Engineering an antibody Fv against acyl carrier protein

The target is an acyl carrier protein from the Terrabacteria group, a small helical protein of the kind that carries growing fatty acid chains. The site spans its N-terminus, a nearby loop and its C-terminal helix.

Target sequence: MIFEKVSQMIASKFNVAADTLTPETLLKEDLNIDSLESVELIMELEETFSLSVKDQDMATLKTVGDIVNYITSHANKRA

Starting Fv: VH: EVQLQQSGAELVKPGASVKLSCTASGFTFKYYLIHWVKQRPEKGLEWIGRIFPKVGTTKYDPKFQDKATITADTSSNTAYLQLSSLTSEDTAVYYCAGSEVFFLLYWGQGTTLTVSS VL: DIQMTQSPASLSASVGETVTITCRASGNIDGGLAWYQQKQGKSPQLLVYNADVLGDGVPSRFSGSGSGTQYSLKINSLQPEDFGSYYCQHFSAYGTTFGGGTKLEIK

This is the structural model for those sequences.
């Protein structure tokens, strides 16, 4: 389950309760993840899921659900 | 394997209420967005709303805000759509659909609701 | 609130032809768009997600494209099993909207 894995990663990295996360949860506004922390999260996602996040796509990743959606379309299981 | 099994066809009178069900198997129900979609032959597909069962949060299309209530029971892996104050305009096939993402990967078989005097 | 304008509403074509169905969004949806096929009497099935990614098991004669507000589904070399209805869907964390649909009929 990609959502569960992403949620656990976010919960561990930013010390939030995983069971409060939803696809609508905003990284910045709801979780107070700043720009540097966002870059760090994206780098960990790239490593964990063996993908490369394009610079133009970074701004589109605003919610937990956006991250799950991006991974679904760009991870190695497409290859 | 992922399955969404919907309740059987309903024939109801105007003014009544009905509760349709959608039972999931083959995936972790509480982490899926479960959507409800209405289809009348003339109108195509209309999104009613969705629920995230883990937290119980819902979103609705404004057209259905006062018509539909979506709930879920994570212990039975079942989502529900309640429709109130039924009229002939509510006669349709109702689908549930779900996935971990915002597009609709898995679809139920549909439930036909007929509202007739 | 994003509205989806799908065209054409109906389309007649012969087996072997190539057809294109379009959806226009009332605002930028940043590729948050899916395409579904519905054969008569059946549930819809996912064809394309994220504008241009084929769903599992979907034949390569289907393709999606577009960005911003303009999106298309192309079906190359139509087969008999491709006739039916097609719907676009804008999806987001905050809600979703279907296009009006396109009925693809055999000529």
């Amino acid at each position: 389950m990609i959502f569960e894995k992403v949620s656990q990663m976010i919960a561990s990295k930013f010390n939030v309760a995983a069971d409060t996360l939803t696809p609508e949860t905003l990284l910045k506004e709801d979780l107070n993840i700043d720009s540097l922390e966002s870059v760090e999260l994206i780098m960990e996602l790239e490593e964990t899921f063996s993908l490369s996040v394009k610079d133009q796509d970074m701004a589109t990743l605003k919610t937990v659900g956006d991250i799950v959606n991006y991974i679904t379309s760009h991870a190695n299981k497409r290859a | 394997e992922v399955q969404l099994q919907q309740s059987g066809a309903e024939l109801v009178k105007p003014g009544a209420s009905v509760k349709l069900s959608c039972t999931a198997s083959g995936f972790t129900f509480k982490y899926y967005l479960i959507h409800w979609v209405k289809q009348r032959p003339e109108k195509g597909l209309e999104w009613i709303g969705r629920i995230f069962p883990k937290v119980g949060t819902t979103k609705y299309d404004p057209k259905f805000q006062d018509k539909a209530t979506i709930t879920a029971d994570t212990s039975s892996n079942t989502a529900y759509l309640q429709l109130s104050s039924l009229t002939s305009e509510d006669t349709a096939v109702y689908y549930c659909a779900g996935s971990e993402v915002f597009f609709l990967l898995y679809w139920g078989q549909g439930t036909t609701l007929t509202v007739s005097s | 609130d994003i509205q989806m304008t799908q065209s054409p509403a109906s389309l007649s074509a012969s087996v072997g032809e190539t057809v294109t169905i379009t959806c226009r969004a009332s605002g930028n949806i940043d590729g948050g768009l899916a395409w579904y096929q519905q054969k008569q009497g059946k549930s819809p099935q996912l064809l394309v997600y994220n504008a241009d990614v084929l769903g599992d098991g979907v034949p390569s004669r289907f393709s999606g494209s577009g960005s911003g507000t303009q999106y298309s589904l192309k079906i190359n070399s139509l087969q008999p099993e491709d006739f039916g209805s097609y719907y676009c869907q804008h999806f987001s964390a905050y809600g979703t909207t279907f296009g009006g649909g396109t009925k693809l009929e055999i000529k």

Numbering is sequential along each chain. Binder residues are marked HC (heavy chain) or LC (light chain), and unmarked residues belong to the target. All structures and binding outcomes here are computed predictions, not laboratory measurements. Each mutant is built on and compared with the current lead, initially the starting Fv.

Mutant 1. Changing T to F at HC position 28, E to F at HC position 100 and Y to L at LC position 49 is predicted to be damaging. In the current lead, HC T28 and HC E100 touch M1, HC E100 hydrogen-bonds to the I2 and F3 backbone, and LC Y49 to that of T72. The mutant cannot be placed reliably. Losing these polar anchors may be responsible, but no change is isolated.

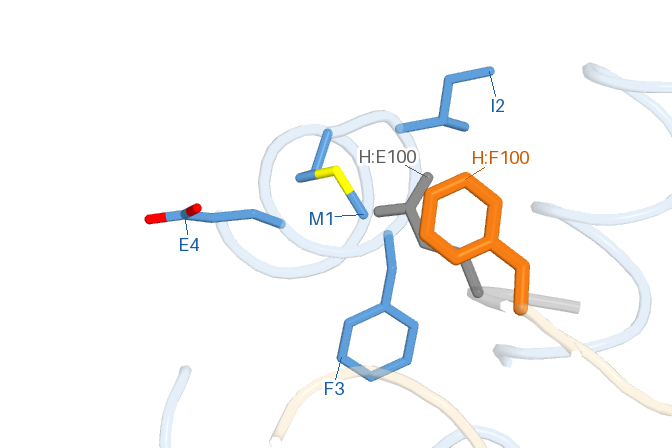
E to F at HC position 100 near M1, I2, F3 and E4, with the old side chain gray, the new one orange and the target blue. These views use one predicted model apiece and draw its polar contacts as dashes; the discussion ignores those that don't recur across predictions.

Mutant 2. V to T at HC position 101, in CDR-H3, is predicted to boost binding. Valine lies against V68 and N69, whereas threonine keeps only N69; HC K59 also loses contact with E24. A hydroxyl may suit the polar N69 better than a methyl, although no new hydrogen bond appears. This becomes the current lead.

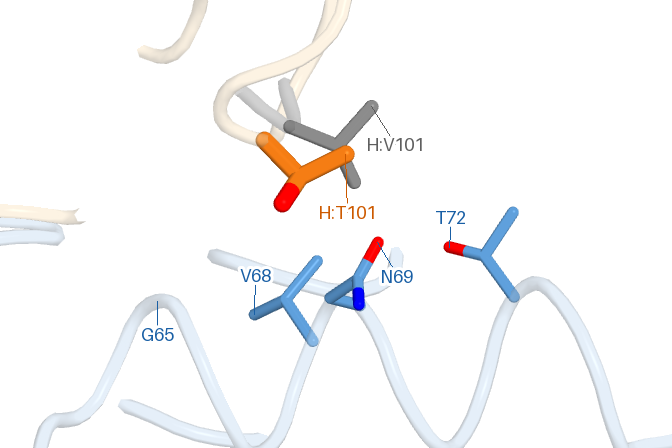
V to T at HC position 101, with G65, V68, N69 and T72.

Mutant 3. Y to V at HC position 32, Y to T at LC position 49 and N to Y at LC position 50 give a better predicted binder. HC V32 largely withdraws from M1, and the framework residue LC T49 trades the T72 hydrogen bond for one to S73. LC Y50 gives up asparagine's bonds to N69 and S73 but spreads across N69, Y70, S73 and H74, while CDR-H3 gains contacts with N69 and T72. Broader coverage of this helix plausibly helps. All three changes are carried forward.

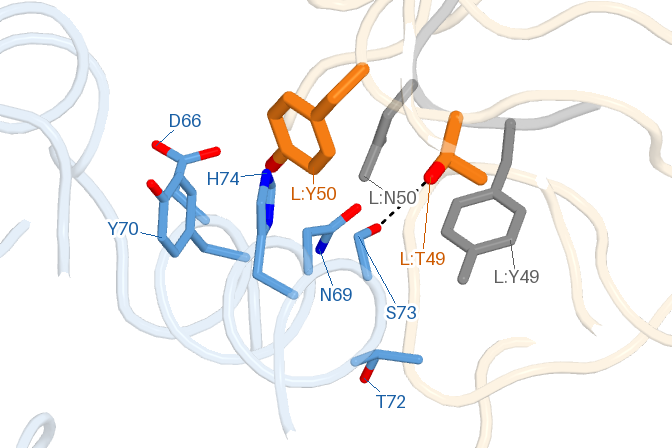
N to Y at LC position 50 and Y to T at LC position 49, with N69, Y70, T72, S73 and H74.

Mutant 4. Y to F at HC position 31 with Y to E at LC position 94 is predicted to be advantageous. In CDR-H1, the ring stays against F3 and E4 but loses its M1 contact and its hydrogen bond to E4. LC Y94 only grazes L26, and glutamate makes no lasting contact. These losses do not explain the gain. Both changes join the current lead.

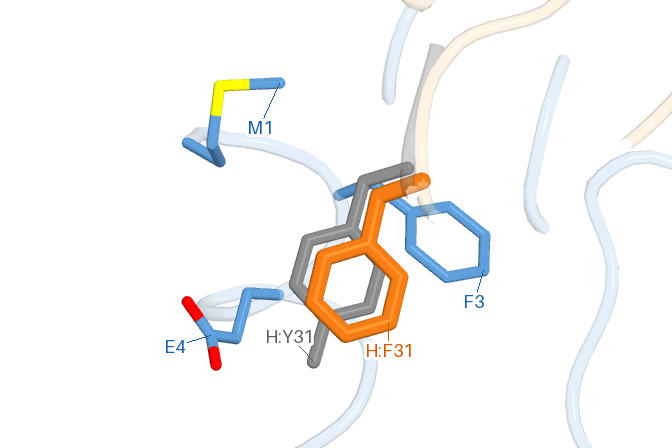
Y to F at HC position 31, with M1, F3 and E4.

Mutant 5. L to V at HC position 33 and T to A at HC position 101 are together predicted to diminish binding sharply. HC V33 still meets P23. HC A101 keeps N69 and exchanges T72 for G65 and V68. Two smaller side chains may fill the interface less well, and the threonine hydroxyl is gone, but their effects cannot be separated.

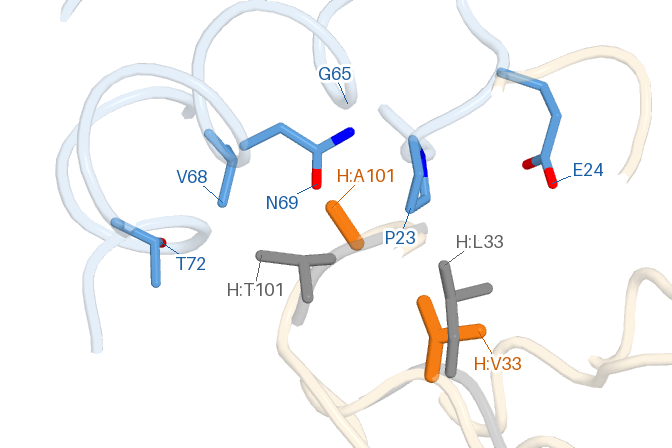
T to A at HC position 101 and L to V at HC position 33, with P23, G65, V68, N69 and T72.

Mutant 6. With K to G at HC position 54 and G to S at LC position 32, the Fv is a better predicted binder. The CDR-H2 salt bridge to D19 disappears, and neither residue at LC position 32 holds a target contact. Elsewhere, HC F31 reaches M1 and LC Y50 hydrogen-bonds to the Y70 backbone. The benefit may be indirect, through altered loop shape. Both changes are kept.

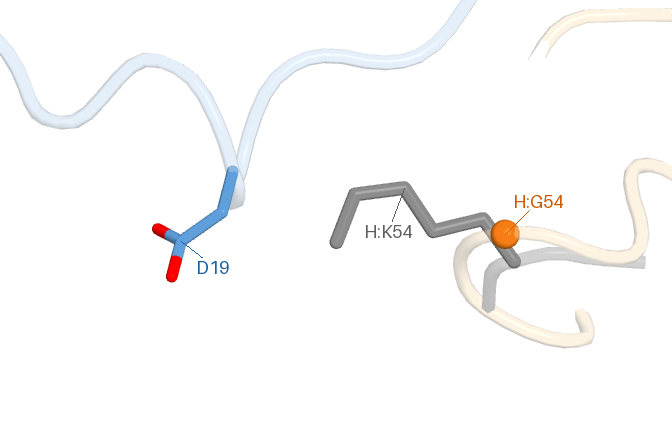
K to G at HC position 54, with D19.

Mutant 7. F to G at HC position 52 is predicted to be damaging. This CDR-H2 ring rests against F3, T22 and P23, and glycine loses all three. A largely nonpolar patch is probably left uncovered, which a new contact between HC F103 and S73 does not offset.

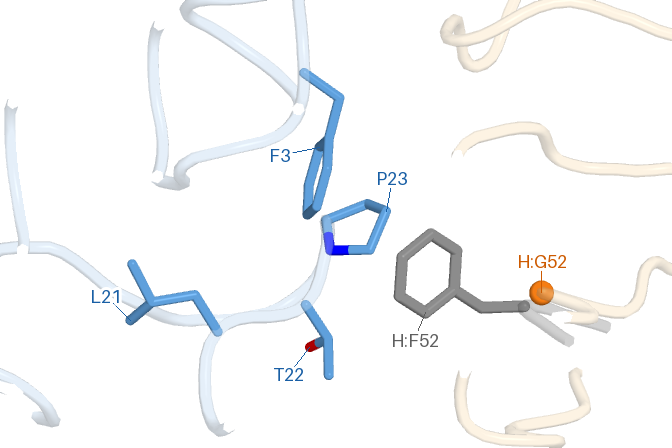
F to G at HC position 52, with F3, T22 and P23.

Mutant 8. L to I at HC position 33 plus T to A at LC position 49 yields a poorer predicted binder. Isoleucine preserves the P23 contact, but alanine cannot hydrogen-bond to S73. The contact of HC F103 with T72 and the bond from LC Y50 to Y70 also go, although LC V53 gains K77. A looser hold on the C-terminal helix is one possible cause.

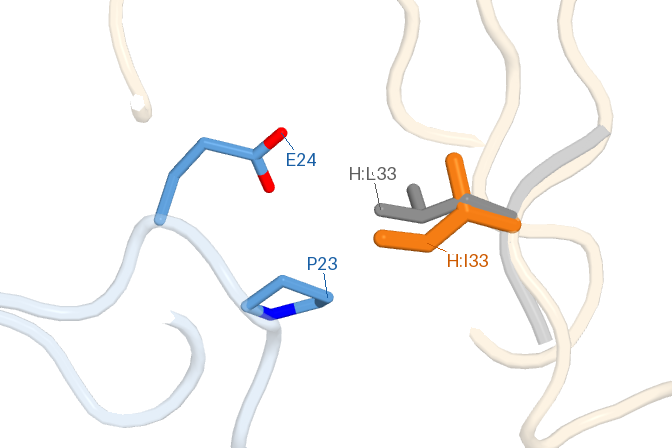
L to I at HC position 33, with P23 and E24.

Mutant 9. Changing E to S at HC position 100 and F to Y at LC position 91 is predicted to diminish binding. Serine only brushes F3 and V68, losing glutamate's contacts with M1 and I2 and its backbone hydrogen bonds. Either ring at LC position 91 scarcely meets N69, so the shortened CDR-H3 side chain is the likelier cause.

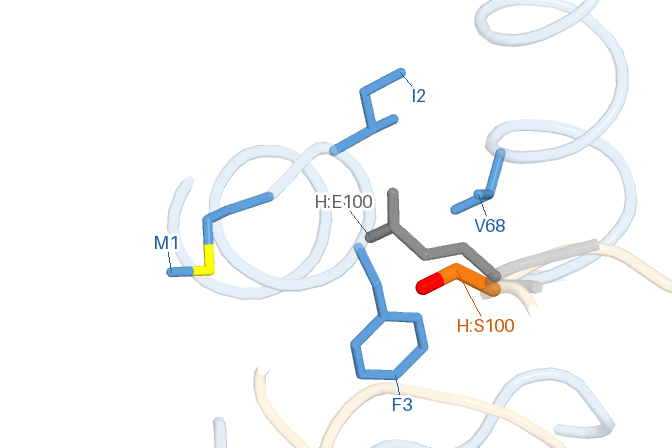
E to S at HC position 100, with M1, I2, F3 and V68.

Mutant 10. F to V at HC position 52 with D to N at LC position 30 makes a poorer predicted binder. Valine retains P23 but misses F3 and T22, suggesting that hydrophobicity without reach is insufficient. In CDR-L1, the T60 contact fades to glancing ones. HC F102 shifts from P23 to D66, and a new hydrogen bond from HC T57 to E24 does not compensate.

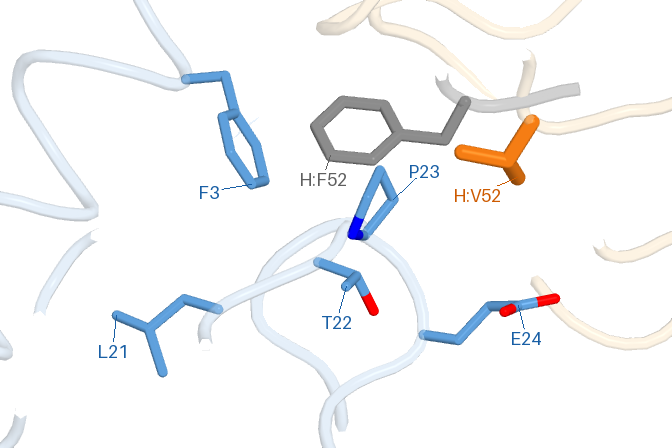
F to V at HC position 52, with F3, T22, P23 and E24.

Mutant 11. F to I at HC position 31, F to Y at HC position 103 and Y to F at LC position 50 are collectively predicted to be damaging. HC I31 still touches M1, F3 and E4, but HC Y103 keeps only N69, losing T72. LC F50 covers the same helix residues without the hydroxyl that bonds to Y70, and the salt bridge from LC D56 to K77 breaks. No single loss can be blamed.

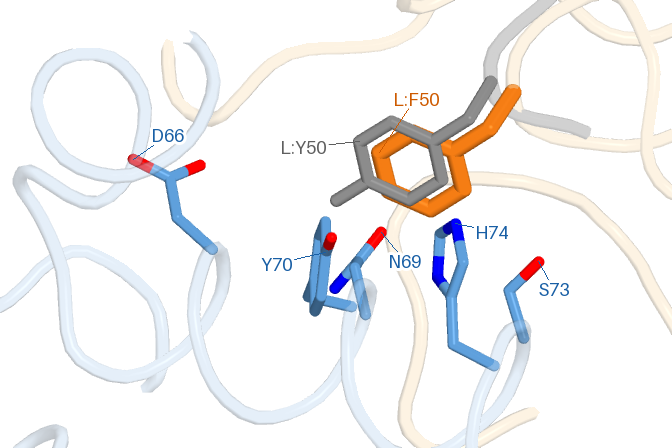
Y to F at LC position 50, with N69, Y70, S73 and H74.

Mutant 12. D to N at both LC positions 30 and 56 is predicted to be tolerated, with no clear gain or loss. LC N30 keeps T60, while neutral LC N56 forfeits the K77 salt bridge. The bond from LC Y50 to Y70 also lapses, so neither interaction seems essential. This points to HC position 52 as the problem in mutant 10. The current lead stays unchanged.

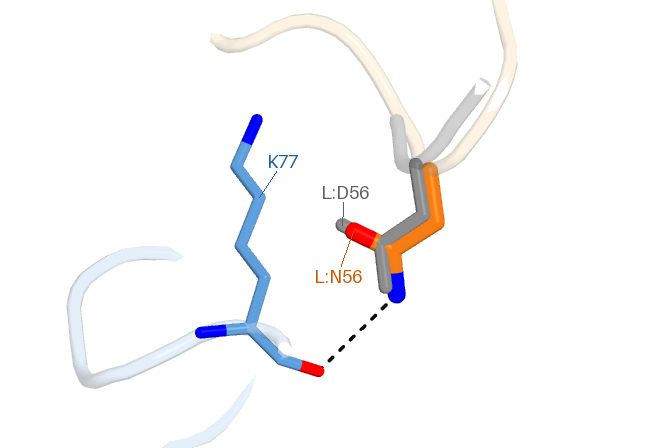
D to N at LC position 56, with K77.

Mutant 13. F to M at HC position 103 and F to G at LC position 91 produce a much poorer predicted binder. Methionine loses T72 and hardly reaches N69, while glycine drops a faint N69 contact. HC F102 also releases N69, and LC T49 loses its bond to S73. The two rings may brace the neighboring loops against the helix.

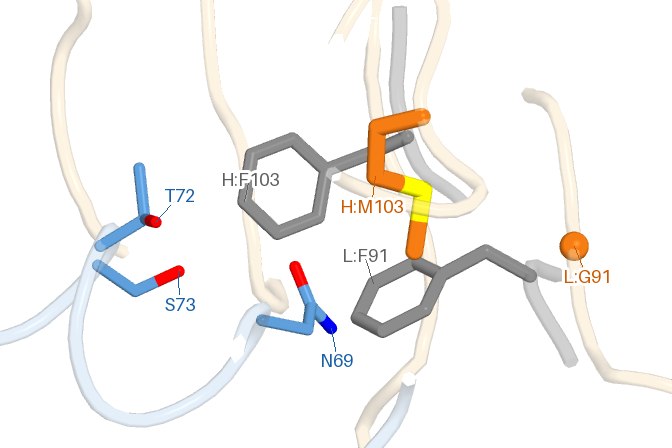
F to M at HC position 103 and F to G at LC position 91, with N69, T72 and S73.

Mutant 14. F to S at HC position 52 is predicted to be severely damaging. Of the ring's partners F3, T22 and P23, serine merely skims the last. As with glycine and valine, the patch appears to need a larger side chain, though the contacts do not explain why serine fares worse than glycine.

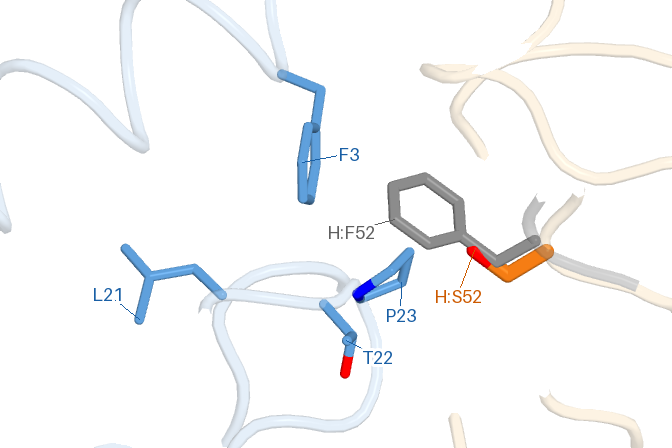
F to S at HC position 52, with F3, T22 and P23.

Mutant 15. E to R at HC position 100 is predicted to diminish binding greatly, and no reliable complex emerges. Glutamate can accept hydrogen bonds from the I2 and F3 backbone at the start of a helix, where negative charge is generally favorable. Arginine, like phenylalanine and serine, presumably cannot fill that role, and it also reverses the charge.

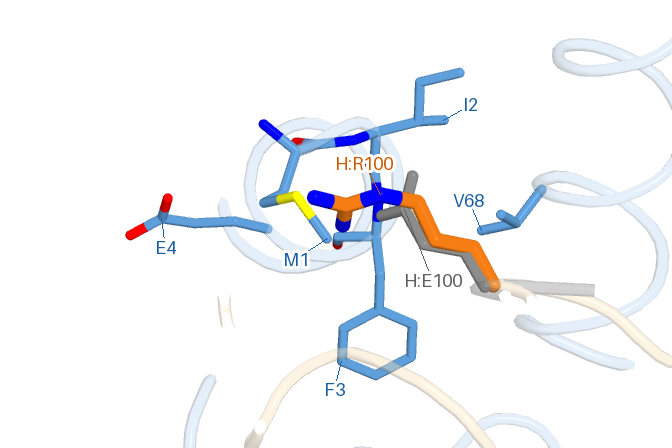
E to R at HC position 100, laid onto the earlier design's pose, with M1, I2, F3, E4 and V68.

The best design is mutant 6, which also carries the changes of mutants 2, 3 and 4. It is a far better predicted binder than the starting Fv, and its interface is modelled with confidence.

Final Fv: VH: EVQLQQSGAELVKPGASVKLSCTASGFTFKFVLIHWVKQRPEKGLEWIGRIFPGVGTTKYDPKFQDKATITADTSSNTAYLQLSSLTSEDTAVYYCAGSETFFLLYWGQGTTLTVSS VL: DIQMTQSPASLSASVGETVTITCRASGNIDGSLAWYQQKQGKSPQLLVTYADVLGDGVPSRFSGSGSGTQYSLKINSLQPEDFGSYYCQHFSAEGTTFGGGTKLEIK

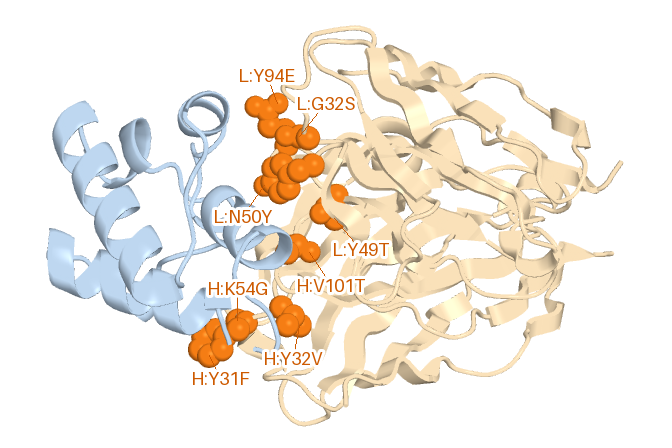
The final complex, with the target pale blue, the binder pale orange and side chains that differ from the start as orange spheres.

For this target, the predictions most clearly favor glutamate at HC position 100 against the I2 and F3 backbone, and a large aromatic ring at HC position 52 across F3, T22 and P23. Along the helix from N69 to H74, they favor threonine at HC position 101. They also support threonine at LC position 49, tyrosine at LC position 50 and phenylalanine at HC position 103, though only from combined changes. Salt bridges to D19 and K77 appear dispensable. The changes to avoid are shrinking HC position 52, replacing the acid at HC position 100, and removing the rings at HC position 103 and LC position 91 together.